# Reading a Nanobody Interface on Isoleucyl-tRNA Synthetase, Mutation by Mutation

The surface covered here is a greasy patch with a charged rim. Helices supply most of it, a few loop residues complete it, and aromatic and aliphatic side chains lie close to arginines and acids. It belongs to a gammaproteobacterial isoleucyl-tRNA synthetase, the enzyme that attaches isoleucine to its tRNA; the chain shown may be only one domain.

The binder is a nanobody, a single antibody domain that makes contact through three loops (CDR1, CDR2 and CDR3) and part of its framework. All structures and binding effects below are computed, not measured, and may be wrong.

Target sequence: MNDDFWDELLKVRGEVNKVIEQARADKKVGGSLEAAVTLYADADLAAKLNALGDELRFVLLTSGANVADYASASADAQQSELLKGLKVALE

Starting nanobody, the first baseline: QVQLQESGGGLVQPGGSLRLSCAASGSISIFDIIGWYRQAPGKQRELVAAIQSDGELEYADSVKGRFTISRDNAKNTVYLQMNSLKPEDTAVYYCTALRFEGLRFYWGQGTQVTVSS

This is the structural model for those sequences.
Amino acid sequence: MNDDFWDELLKVRGEVNKVIEQARADKKVGGSLEAAVTLYADADLAAKLNALGDELRFVLLTSGANVADYASASADAQQSELLKGLKVALE
Amino acid sequence: QVQLQESGGGLVQPGGSLRLSCAASGSISIFDIIGWYRQAPGKQRELVAAIQSDGELEYADSVKGRFTISRDNAKNTVYLQMNSLKPEDTAVYYCTALRFEGLRFYWGQGTQVTVSS
């Protein structure tokens, strides 16, 4: 049941880590729990991420994790090359 | 099926210290992430500290420098040392673990920490 989703979720975590690592390099954060993220996801991915509720940020190790519609992404959101229906922004 | 049980909570004055323990009924080496959440009345749960399987530590800004997470694999126990406690640290503290394979989350029952004069 969840085998495909936890693989997909690890890809999401990897994309979030890329954004946080850049912010660490830019001295904007010291660690991932200092950062909150917004995940702009297509409908299918968003539904699966939303089902995790409060536990999503434990997977990502962020202070918060918000899920929003892919089409609503802000200009500074970073497009995932691995997951076409995902953009990630630091809050 | 591994179970988590917290202990060590209690009433402490501001500036004091407590050490929370999270005892697992099985090996903690199976967890990819182990951490501590807290929840104060009427507030959202907050992830305050975590330790990853590779030993990497993460802390929320609100507790950095005051709290230390550690583990003892031989005892299958994770600790949260809480120093310089403040009234805003008052909450129920939950031990939480995640195993990526199968996306398995584990939660303890919680232990109350109250910081008050």
């Amino acid at each position: 049941m969840n085998d495909d989703f936890w693989d997909e979720l690890l890809k999401v975590r990897g994309e979030v880590n890329k954004v946080i690592e850049q912010a660490r390099a830019d001295k904007k954060v010291g660690g991932s729990l200092e950062a909150a993220v917004t995940l702009y996801a297509d409908a299918d991915l968003a539904a699966k991420l939303n089902a995790l509720g409060d536990e999503l940020r434990f997977v990502l190790l962020t202070s918060g994790a918000n899920v929003a519609d892919y089409a609503s992404a802000s200009a500074d959101a970073q497009q995932s090359e691995l997951l076409k229906g995902l953009k990630v922004a630091l809050e | 099926q591994v179970q988590l049980q917290e202990s060590g909570g209690g009433l402490v004055q501001p500036g004091g210290s407590l050490r929370l323990s999270c005892a697992a009924s099985g090996s903690i080496s199976i967890f990819d992430i182990i951490g501590w959440y807290r929840q104060a009345p009427g507030k959202q749960r907050e992830l305050v500290a975590a330790i990853q399987s590779d030993g990497e530590l993460e802390y929320a800004d609100s507790v950095k420098g005051r709290f230390t997470i550690s583990r003892d694999n031989a005892k299958n126990t994770v600790y949260l040392q809480m120093n310089s406690l403040k009234p805003e640290d008052t909450a129920v503290y939950y031990c939480t673990a995640l195993r990526f394979e199968g996306l398995r989350f584990y939660w303890g029952q919680g232990t109350q920490v109250t910081v008050s004069s």

Numbering is sequential along each chain, not an antibody scheme. On the target, F5, W6, L9, L52, F58, V59 and L61 form much of the greasy patch, while R13, R24, E34, D54 and E55 bring charge. Each mutant below changes two binder residues of the current baseline.

## 1. I33V and Y59E

I33, in CDR1, sits against target F58 and L61. Y59, in CDR2, only grazes target L33. The mutations shorten the first side chain and replace the second, an aromatic, with an acid.

Predicted affinity is essentially unchanged, and the baseline stays. V33 keeps both of its neighbours, and E59 still has only marginal contact with L33. Valine is probably similar enough to isoleucine to fill the same greasy spot.

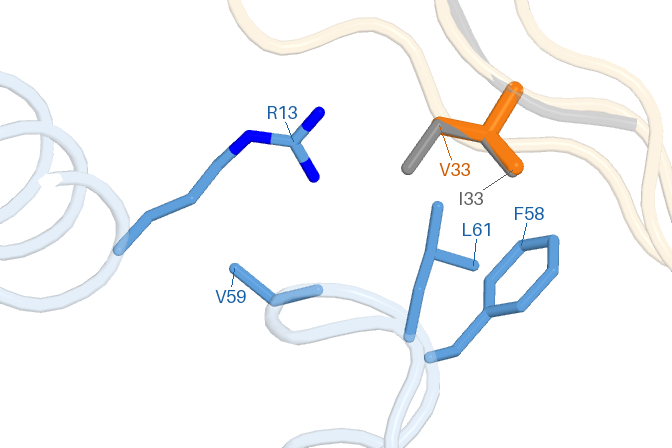
I33V beside target residues F58, V59 and L61, with the old side chain gray, the new one orange and the target blue. The close-ups each come from a single predicted structure, whose polar contacts are dashed; a bond that most other predictions lack is treated as absent in the text.

## 2. E58R and T96V

E58, in CDR2, hydrogen-bonds to target S32, both its backbone and its side chain, and touches L33. T96, in CDR3, rests against target F58. One mutation reverses a charge; the other swaps a polar side chain for a greasy one of similar size.

Predicted binding is about as strong as before, so the baseline is kept. R58 loses the hydrogen bonds but still contacts S32 and L33, and V96 still meets F58. A loss at one position may be hidden by a gain at the other; this pair cannot tell.

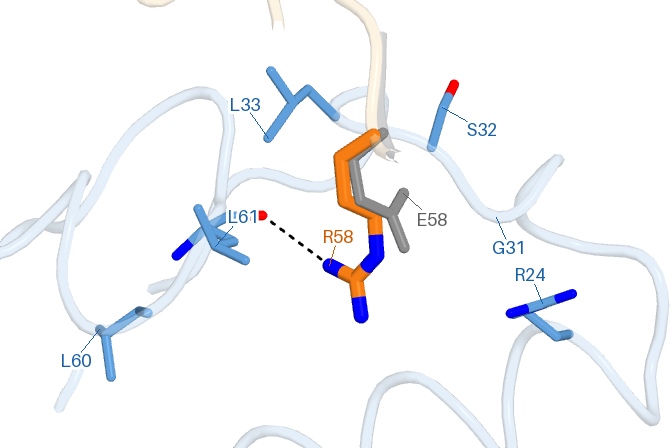
E58R close to target residues R24, S32 and L33.

## 3. E56W and L103F

E56, in CDR2, forms a salt bridge with target R24. L103, in CDR3, is surrounded by target F5, L9 and L52. Both mutations introduce large aromatic rings.

Predicted affinity falls, and the baseline remains. W56 has no charge to pair with R24 and makes little contact with it. F103 shifts to W6, L9 and V59, giving up F5 and L52. The bulkier ring probably does not fit leucine's place, though the lost salt bridge could matter as much.

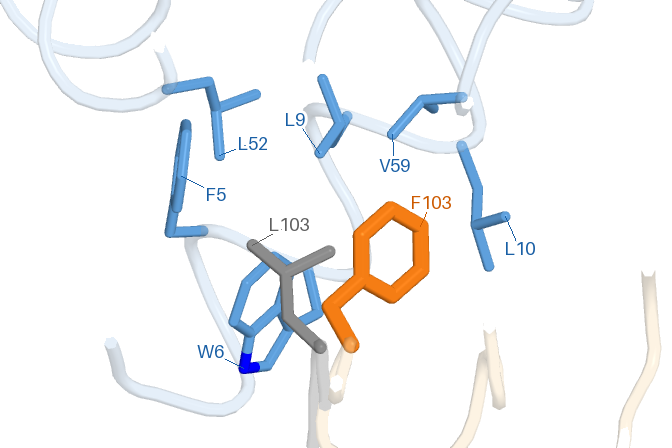
L103F among target residues F5, W6, L9, L52 and V59.

## 4. Y59N and F105N

Y59 again has only slight contact with target L33. F105, in CDR3, is a major greasy contact, touching target L52, E55, F58 and V59. Asparagine replaces both.

The pair is expected to reduce affinity, and the baseline does not change. N105 gains a hydrogen bond to E55 but loses the rest of its contacts, while framework residue W107 loses its own hydrogen bond to E55. A small polar side chain is likely a poor substitute for an aromatic ring on this greasy surface.

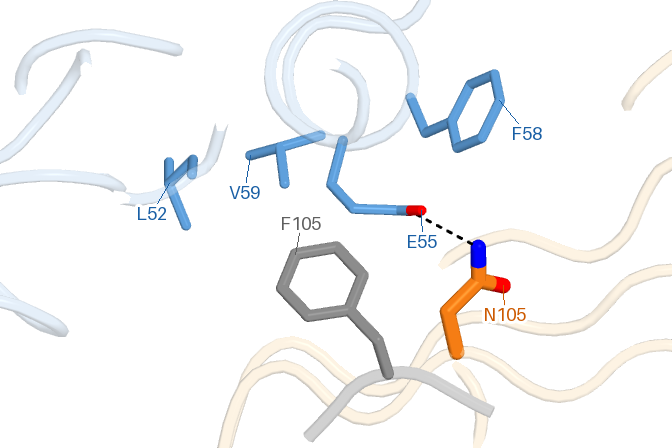
F105N facing target residues L52, E55, F58 and V59.

## 5. G35R and L103G

G35, in CDR1, just reaches target F58. L103 fills its space between F5, L9 and L52. The mutations add a long, charged side chain at one site and remove a side chain at the other.

Predicted affinity drops sharply, and the baseline holds. The model settles on no reliable arrangement, so new contacts cannot be read. Glycine has no side chain with which to replace leucine's greasy contacts, a plausible part of the loss, but the new arginine may share the blame.

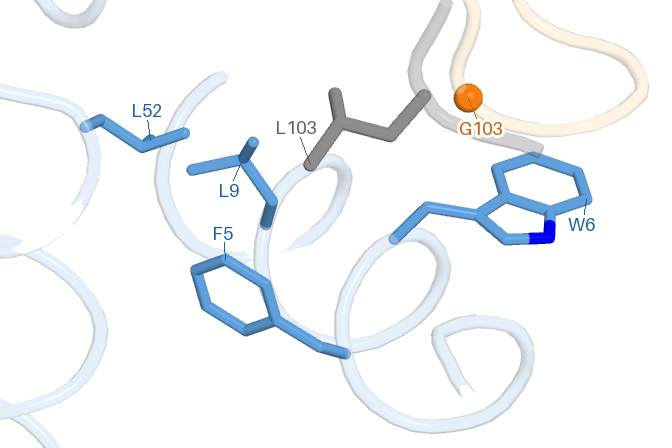
L103G laid onto the earlier design's pose, near target residues F5, W6, L9 and L52.

## 6. L98D and F100L

Two CDR3 residues change. L98 contacts target F58 and V59; F100 contacts W6, L10 and R13. The first becomes an acid, the second a smaller aliphatic residue.

Predicted binding is far weaker, and the baseline carries on. With no trustworthy pose, the separate effects stay unknown. Placing a negative charge against F58 and V59 is a likely problem, since neither offers it a partner.

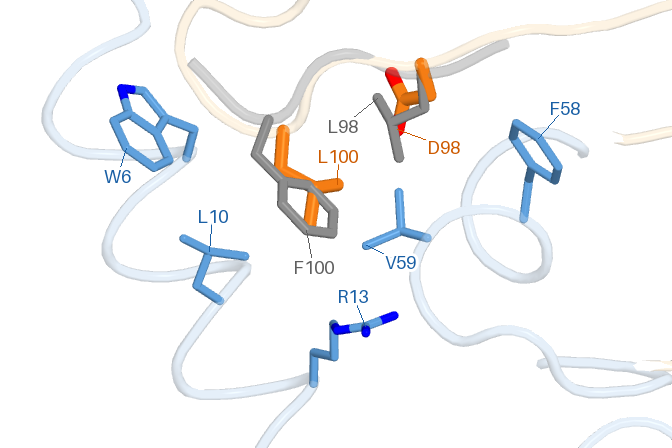
L98D and F100L laid onto the earlier design's pose, near target residues W6, L10, R13, F58 and V59.

## 7. Q52N and E101R

Q52, in CDR2, hydrogen-bonds to target R13 and touches L61. E101, in CDR3, lies at the edge of contact with W6. The first mutation shortens a polar side chain; the second turns an acid into a base.

Predicted affinity rises, and this mutant becomes the baseline. N52 keeps both of its contacts, and R101 now rests firmly against W6. Nearby, A50 meets L61 and S53 hydrogen-bonds to R13. Arginine's long side chain can interact favourably with an aromatic ring, which may help, but the pair does not isolate it.

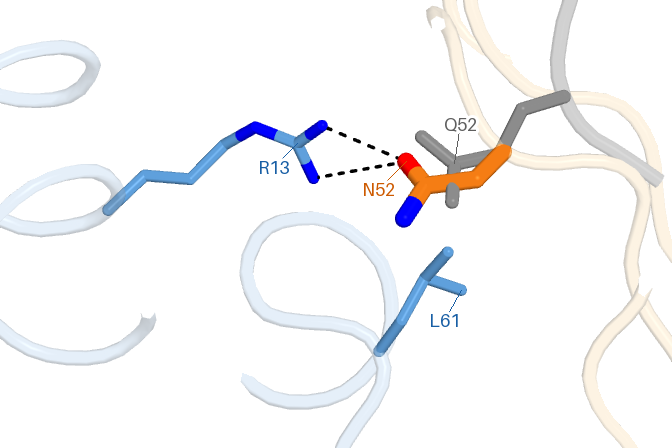
Q52N next to target residues R13 and L61.

## 8. F100R and L103N

F100 still contacts target W6, L10 and R13, and L103 now sits against F5 and L9. Both greasy CDR3 residues become polar, one of them charged.

Predicted affinity decreases greatly, so the previous baseline stands. R100 retains only W6. N103 moves to M1, touching it and hydrogen-bonding to its backbone. Contacts of N52 and S53 with R13 disappear too. A positive charge near R13 is probably unwelcome, and asparagine cannot replace leucine's greasy contacts.

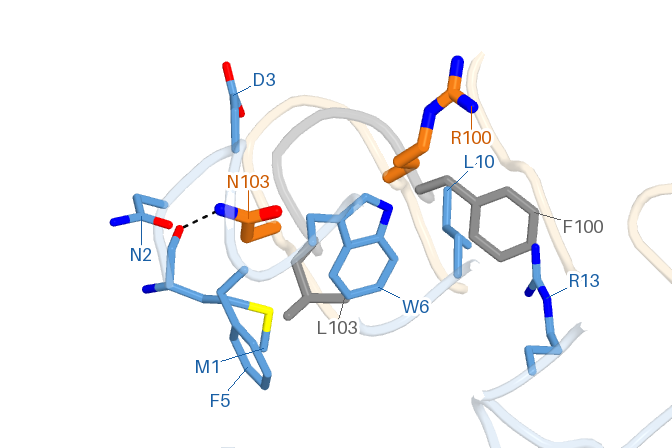
F100R and L103N around target residues M1, F5, W6, L10 and R13.

## 9. E58D and F100Y

E58 hydrogen-bonds to the backbone of target S32 and touches L33; F100 keeps its place by W6, L10 and R13. These mutations look conservative: an acid shortened by one carbon, and a hydroxyl added to a ring.

Even so, predicted affinity falls steeply, and the baseline is retained. No dependable pose emerges to explain it. Aspartate may be too short to reach as glutamate does, or the added hydroxyl may suit the greasy site poorly; the two cannot be separated.

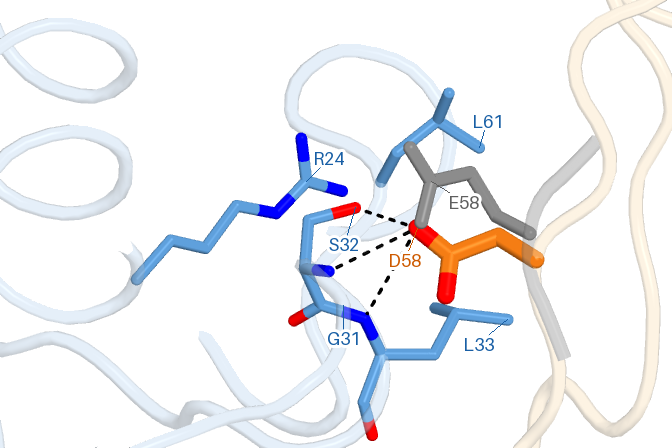
E58D near target residues R24, S32 and L33.

## 10. E56R and L98V

E56 has its salt bridge with target R24, and L98 sits against F58 and V59. The mutations reverse the charge in CDR2 and trim the greasy side chain in CDR3.

Predicted binding is stronger, and this mutant is the new baseline. R56 pairs with E21 instead, although it also lies close to R24, a like charge. V98 keeps F58 but not V59, which I33 now reaches, while F105 leaves F58. These contacts are a mixture of gains and losses and do not clearly explain the improvement.

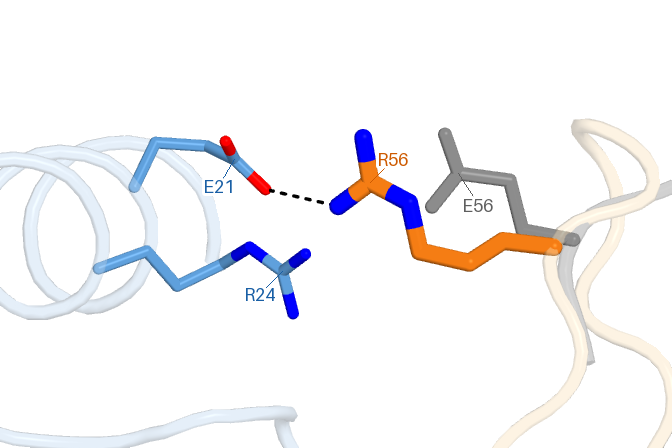
E56R between target residues E21 and R24.

## 11. I33L and Y59P

In this baseline I33 contacts target F58, V59 and L61, while Y59 still only skims L33. Leucine, an isomer of isoleucine, enters CDR1, and proline enters CDR2.

The pair is expected to reduce affinity severely, and the baseline stays in place. L33 of the binder loses V59, P59 adds nothing new, and S53 no longer hydrogen-bonds to R13. Those changes look modest beside the size of the drop. Proline's restricted backbone may disturb CDR2, but that remains a guess.

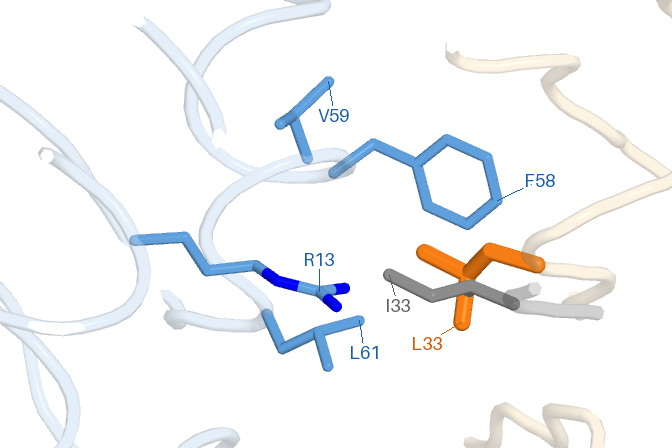
I33L beside target residues F58, V59 and L61.

## 12. G35L and T96V

G35 has marginal contact with target F58, and T96 sits against the same ring. Both mutations add greasy character around it.

Predicted affinity increases, and the baseline moves to this mutant. L35 and V96 both contact F58. R45, in the framework, adds a salt bridge with E55 and contact with F58. In exchange, I33 leaves F58, N52 leaves L61, S53 loses R13, and R56 comes near R13's like charge. Fuller greasy cover of F58 is the likely benefit.

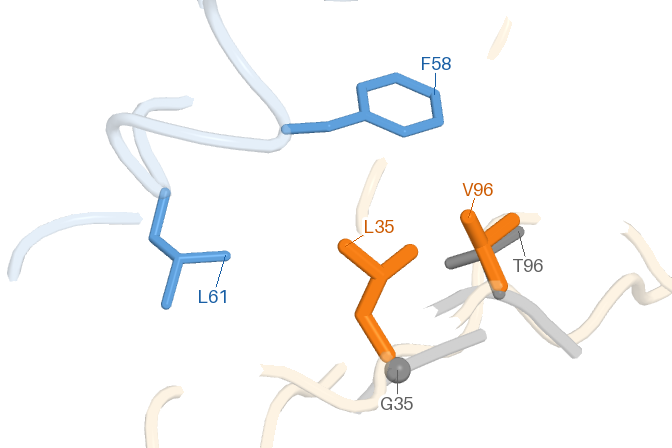
G35L and T96V around target residues F58 and L61.

## 13. I33D and A50F

I33 now touches target V59 and L61, and A50, in CDR2, touches L61. One mutation puts an acid in a greasy position; the other puts a large ring where a methyl group was.

Predicted affinity collapses, and the baseline is unchanged. The pose is too uncertain to interpret. Aspartate's charge among greasy neighbours is a reasonable suspect, and so is crowding by F50.

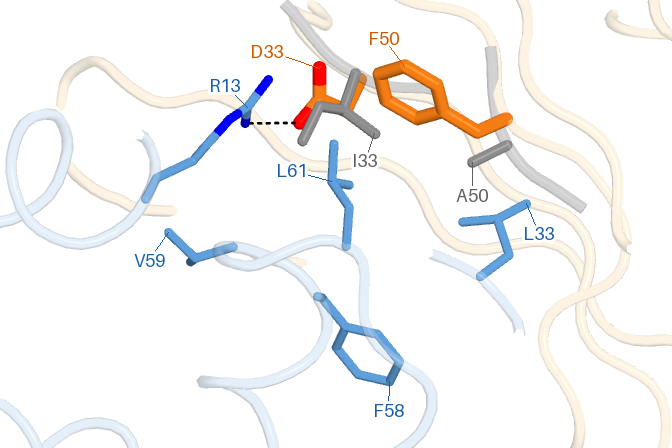
I33D and A50F near target residues L33, F58, V59 and L61.

## 14. V96F and G102M

V96 rests against target F58, while G102, in CDR3, just brushes W6. Both side chains grow considerably.

Predicted binding is much weaker, so the baseline persists. F96 contacts E55 as well as F58, and F100 regains W6, but M102 finds no stable partner. E58 loses its hydrogen bond to S32's backbone, and W107 loses F58. The added bulk may push neighbouring contacts out of place.

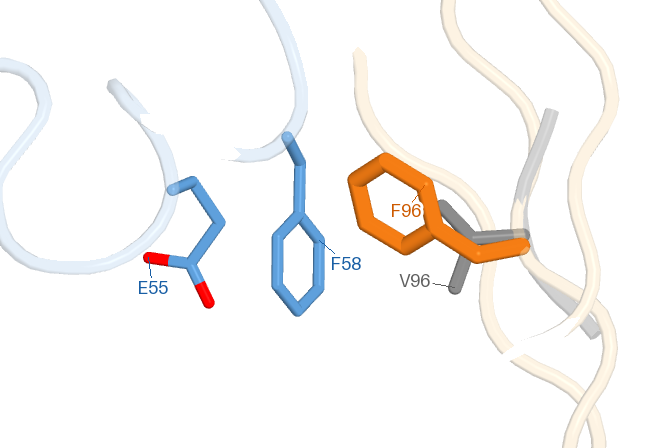
V96F against target residues E55 and F58.

## 15. L35G and G102M

L35 contacts target F58; G102 remains at the margin of W6. The first mutation restores the original glycine at position 35, and the second repeats the methionine just seen.

Predicted affinity declines, less drastically than for the previous mutant, and the baseline is kept. G35 hardly meets F58, and R45 loses both E55 and F58. I33 returns to F58 and N52 to L61, while M102 gains little. Losing leucine's greasy surface probably contributes, though methionine may too.

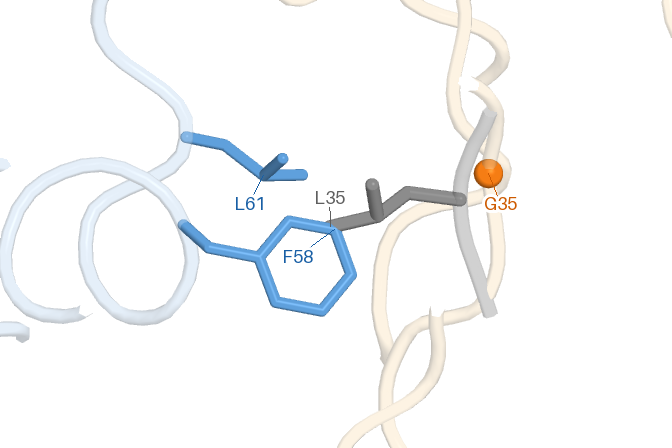
L35G facing target residues F58 and L61.

## 16. A50L and F105H

A50 touches target L61, and F105 touches L52, E55 and V59. Leucine enlarges the first side chain; histidine keeps a ring at the second but makes it more polar.

Predicted affinity plunges, and the baseline survives. No settled pose shows where the new residues go. Histidine's polarity may suit L52 and V59 badly, while the larger residue at 50 could be crowded.

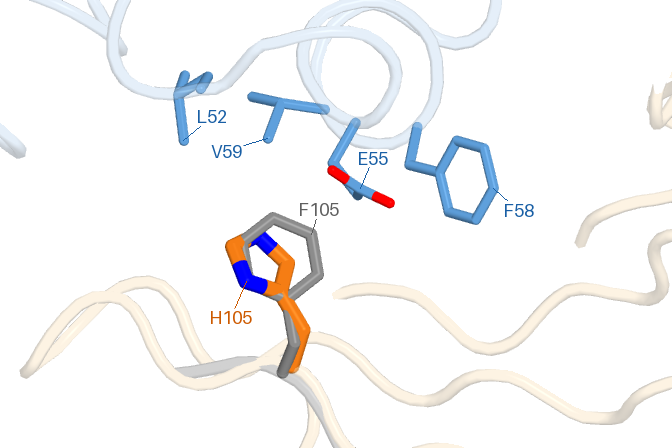
F105H laid onto the earlier design's pose, near target residues L52, E55, F58 and V59.

## 17. E58L and Y59M

E58 now forms a salt bridge with target R24, hydrogen-bonds to S32's backbone and touches L33. Y59 has faint contact with L33 and E34. Both become flexible greasy residues.

The mutant is predicted to bind far more weakly, leaving the baseline as it was. Its pose is unreliable, but leucine cannot form E58's salt bridge or hydrogen bond, which is a likely cost.

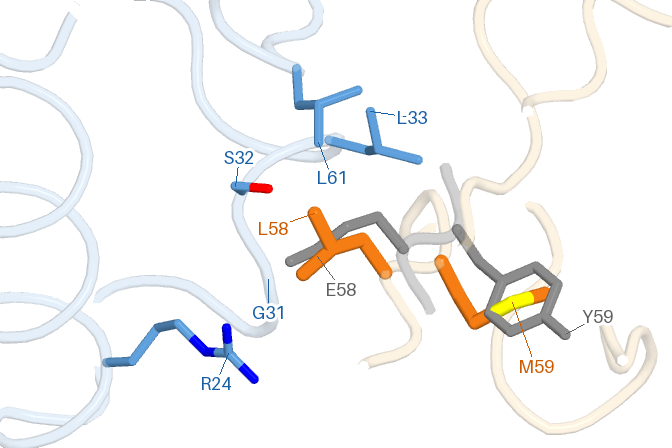
E58L and Y59M by target residues R24, S32 and L33.

## 18. V96I and R101I

V96 sits against target F58, and R101 against W6. Isoleucine replaces both, adding one carbon at position 96 and removing a charge at 101.

Predicted affinity falls by a large margin, and the baseline endures. Both new residues keep their main neighbours, and F105 regains F58, but R45 and W107 lose it. Slight crowding at 96 is possible; the contacts alone do not account for so large a drop.

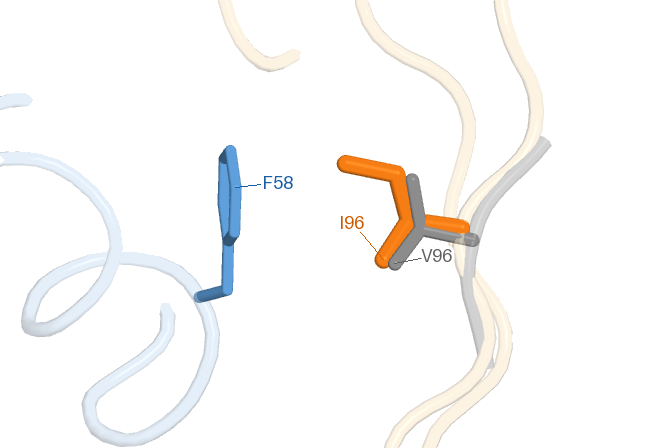
V96I against target residue F58.

## 19. A50Y and R101A

A50 touches target L61, and R101 touches W6. A small residue becomes a large aromatic one, and a long one becomes small.

Predicted binding is much weaker, and the baseline stays. Y50 gains L33 while keeping L61, but A101 nearly loses W6. N52 loses its hydrogen bond to R13, and V96 leaves F58. Extra contact at 50 evidently does not compensate, perhaps because the larger ring disturbs its surroundings.

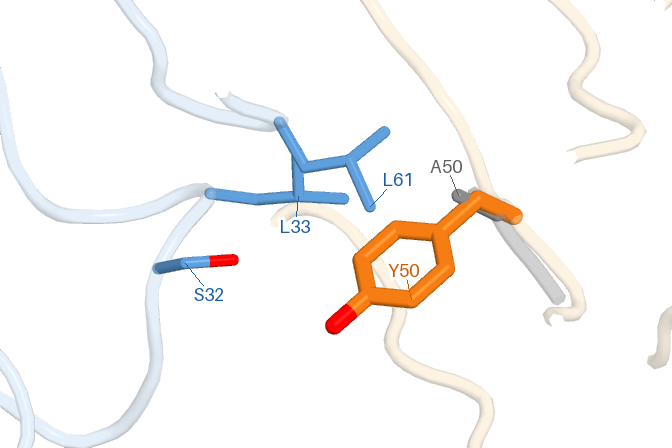
A50Y near target residues S32, L33 and L61.

## The best design

The overall best is the G35L and T96V mutant, which also carries Q52N, E101R, E56R and L98V from earlier baselines. Its predicted affinity is far higher than that of the starting nanobody, and its modelled interface is confident.

Final nanobody: QVQLQESGGGLVQPGGSLRLSCAASGSISIFDIILWYRQAPGKQRELVAAINSDGRLEYADSVKGRFTISRDNAKNTVYLQMNSLKPEDTAVYYCVAVRFRGLRFYWGQGTQVTVSS

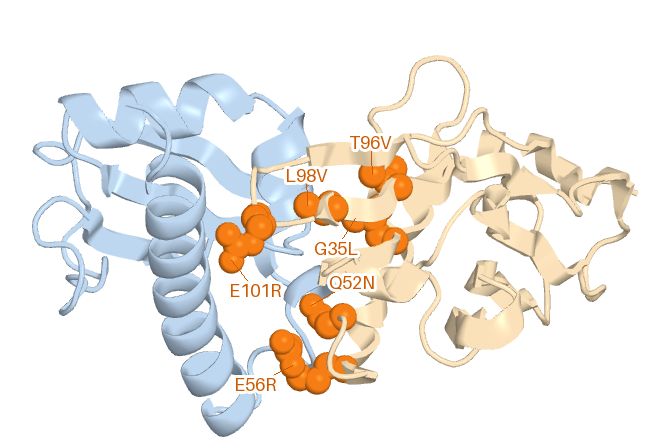
The whole final complex, with the target pale blue, the binder pale orange and the side chains that differ from the start shown as orange spheres.

## What this target wants from a binder

The predictions favor a greasy core with charged and polar contacts around it. In CDR3, positions 100, 103 and 105 carry much of that core. F100 is best left alone: leucine, arginine and tyrosine all appear in much weaker mutants. L103 seems to want leucine, since phenylalanine, glycine and asparagine all accompany losses. F105 favors its greasy ring over asparagine or histidine. Every one of these mutations had a partner, so the size of each effect is uncertain.

Around target F58, moderate greasy side chains do best. Leucine at 35 arrives with a gain, and its removal accompanies a loss. Valine is accepted at 96, whereas isoleucine and phenylalanine appear in far weaker mutants. Valine also works at 98, where aspartate does not appear to. At 33, isoleucine or valine is the safer choice; leucine and aspartate both come with large drops. Position 50 favors small alanine, as every larger residue tried there coincides with a severe loss.

At the rim, asparagine at 52 can hydrogen-bond to target R13, and arginine at 101 can rest against W6. Glutamate at 58 can serve both R24 and S32, and aspartate or leucine there accompanies large losses. Arginine at 58 was tolerated alongside T96V, however, so an acid may not be essential. Arginine at 56 is favored within its pair, for reasons the contacts leave open.

The main things to avoid are charge buried in the greasy patch, bulk at tight positions such as 50 and 96, and methionine at 102, which appears only in weaker mutants. New contacts are not enough by themselves: several mutants gain some and are still predicted to bind worse.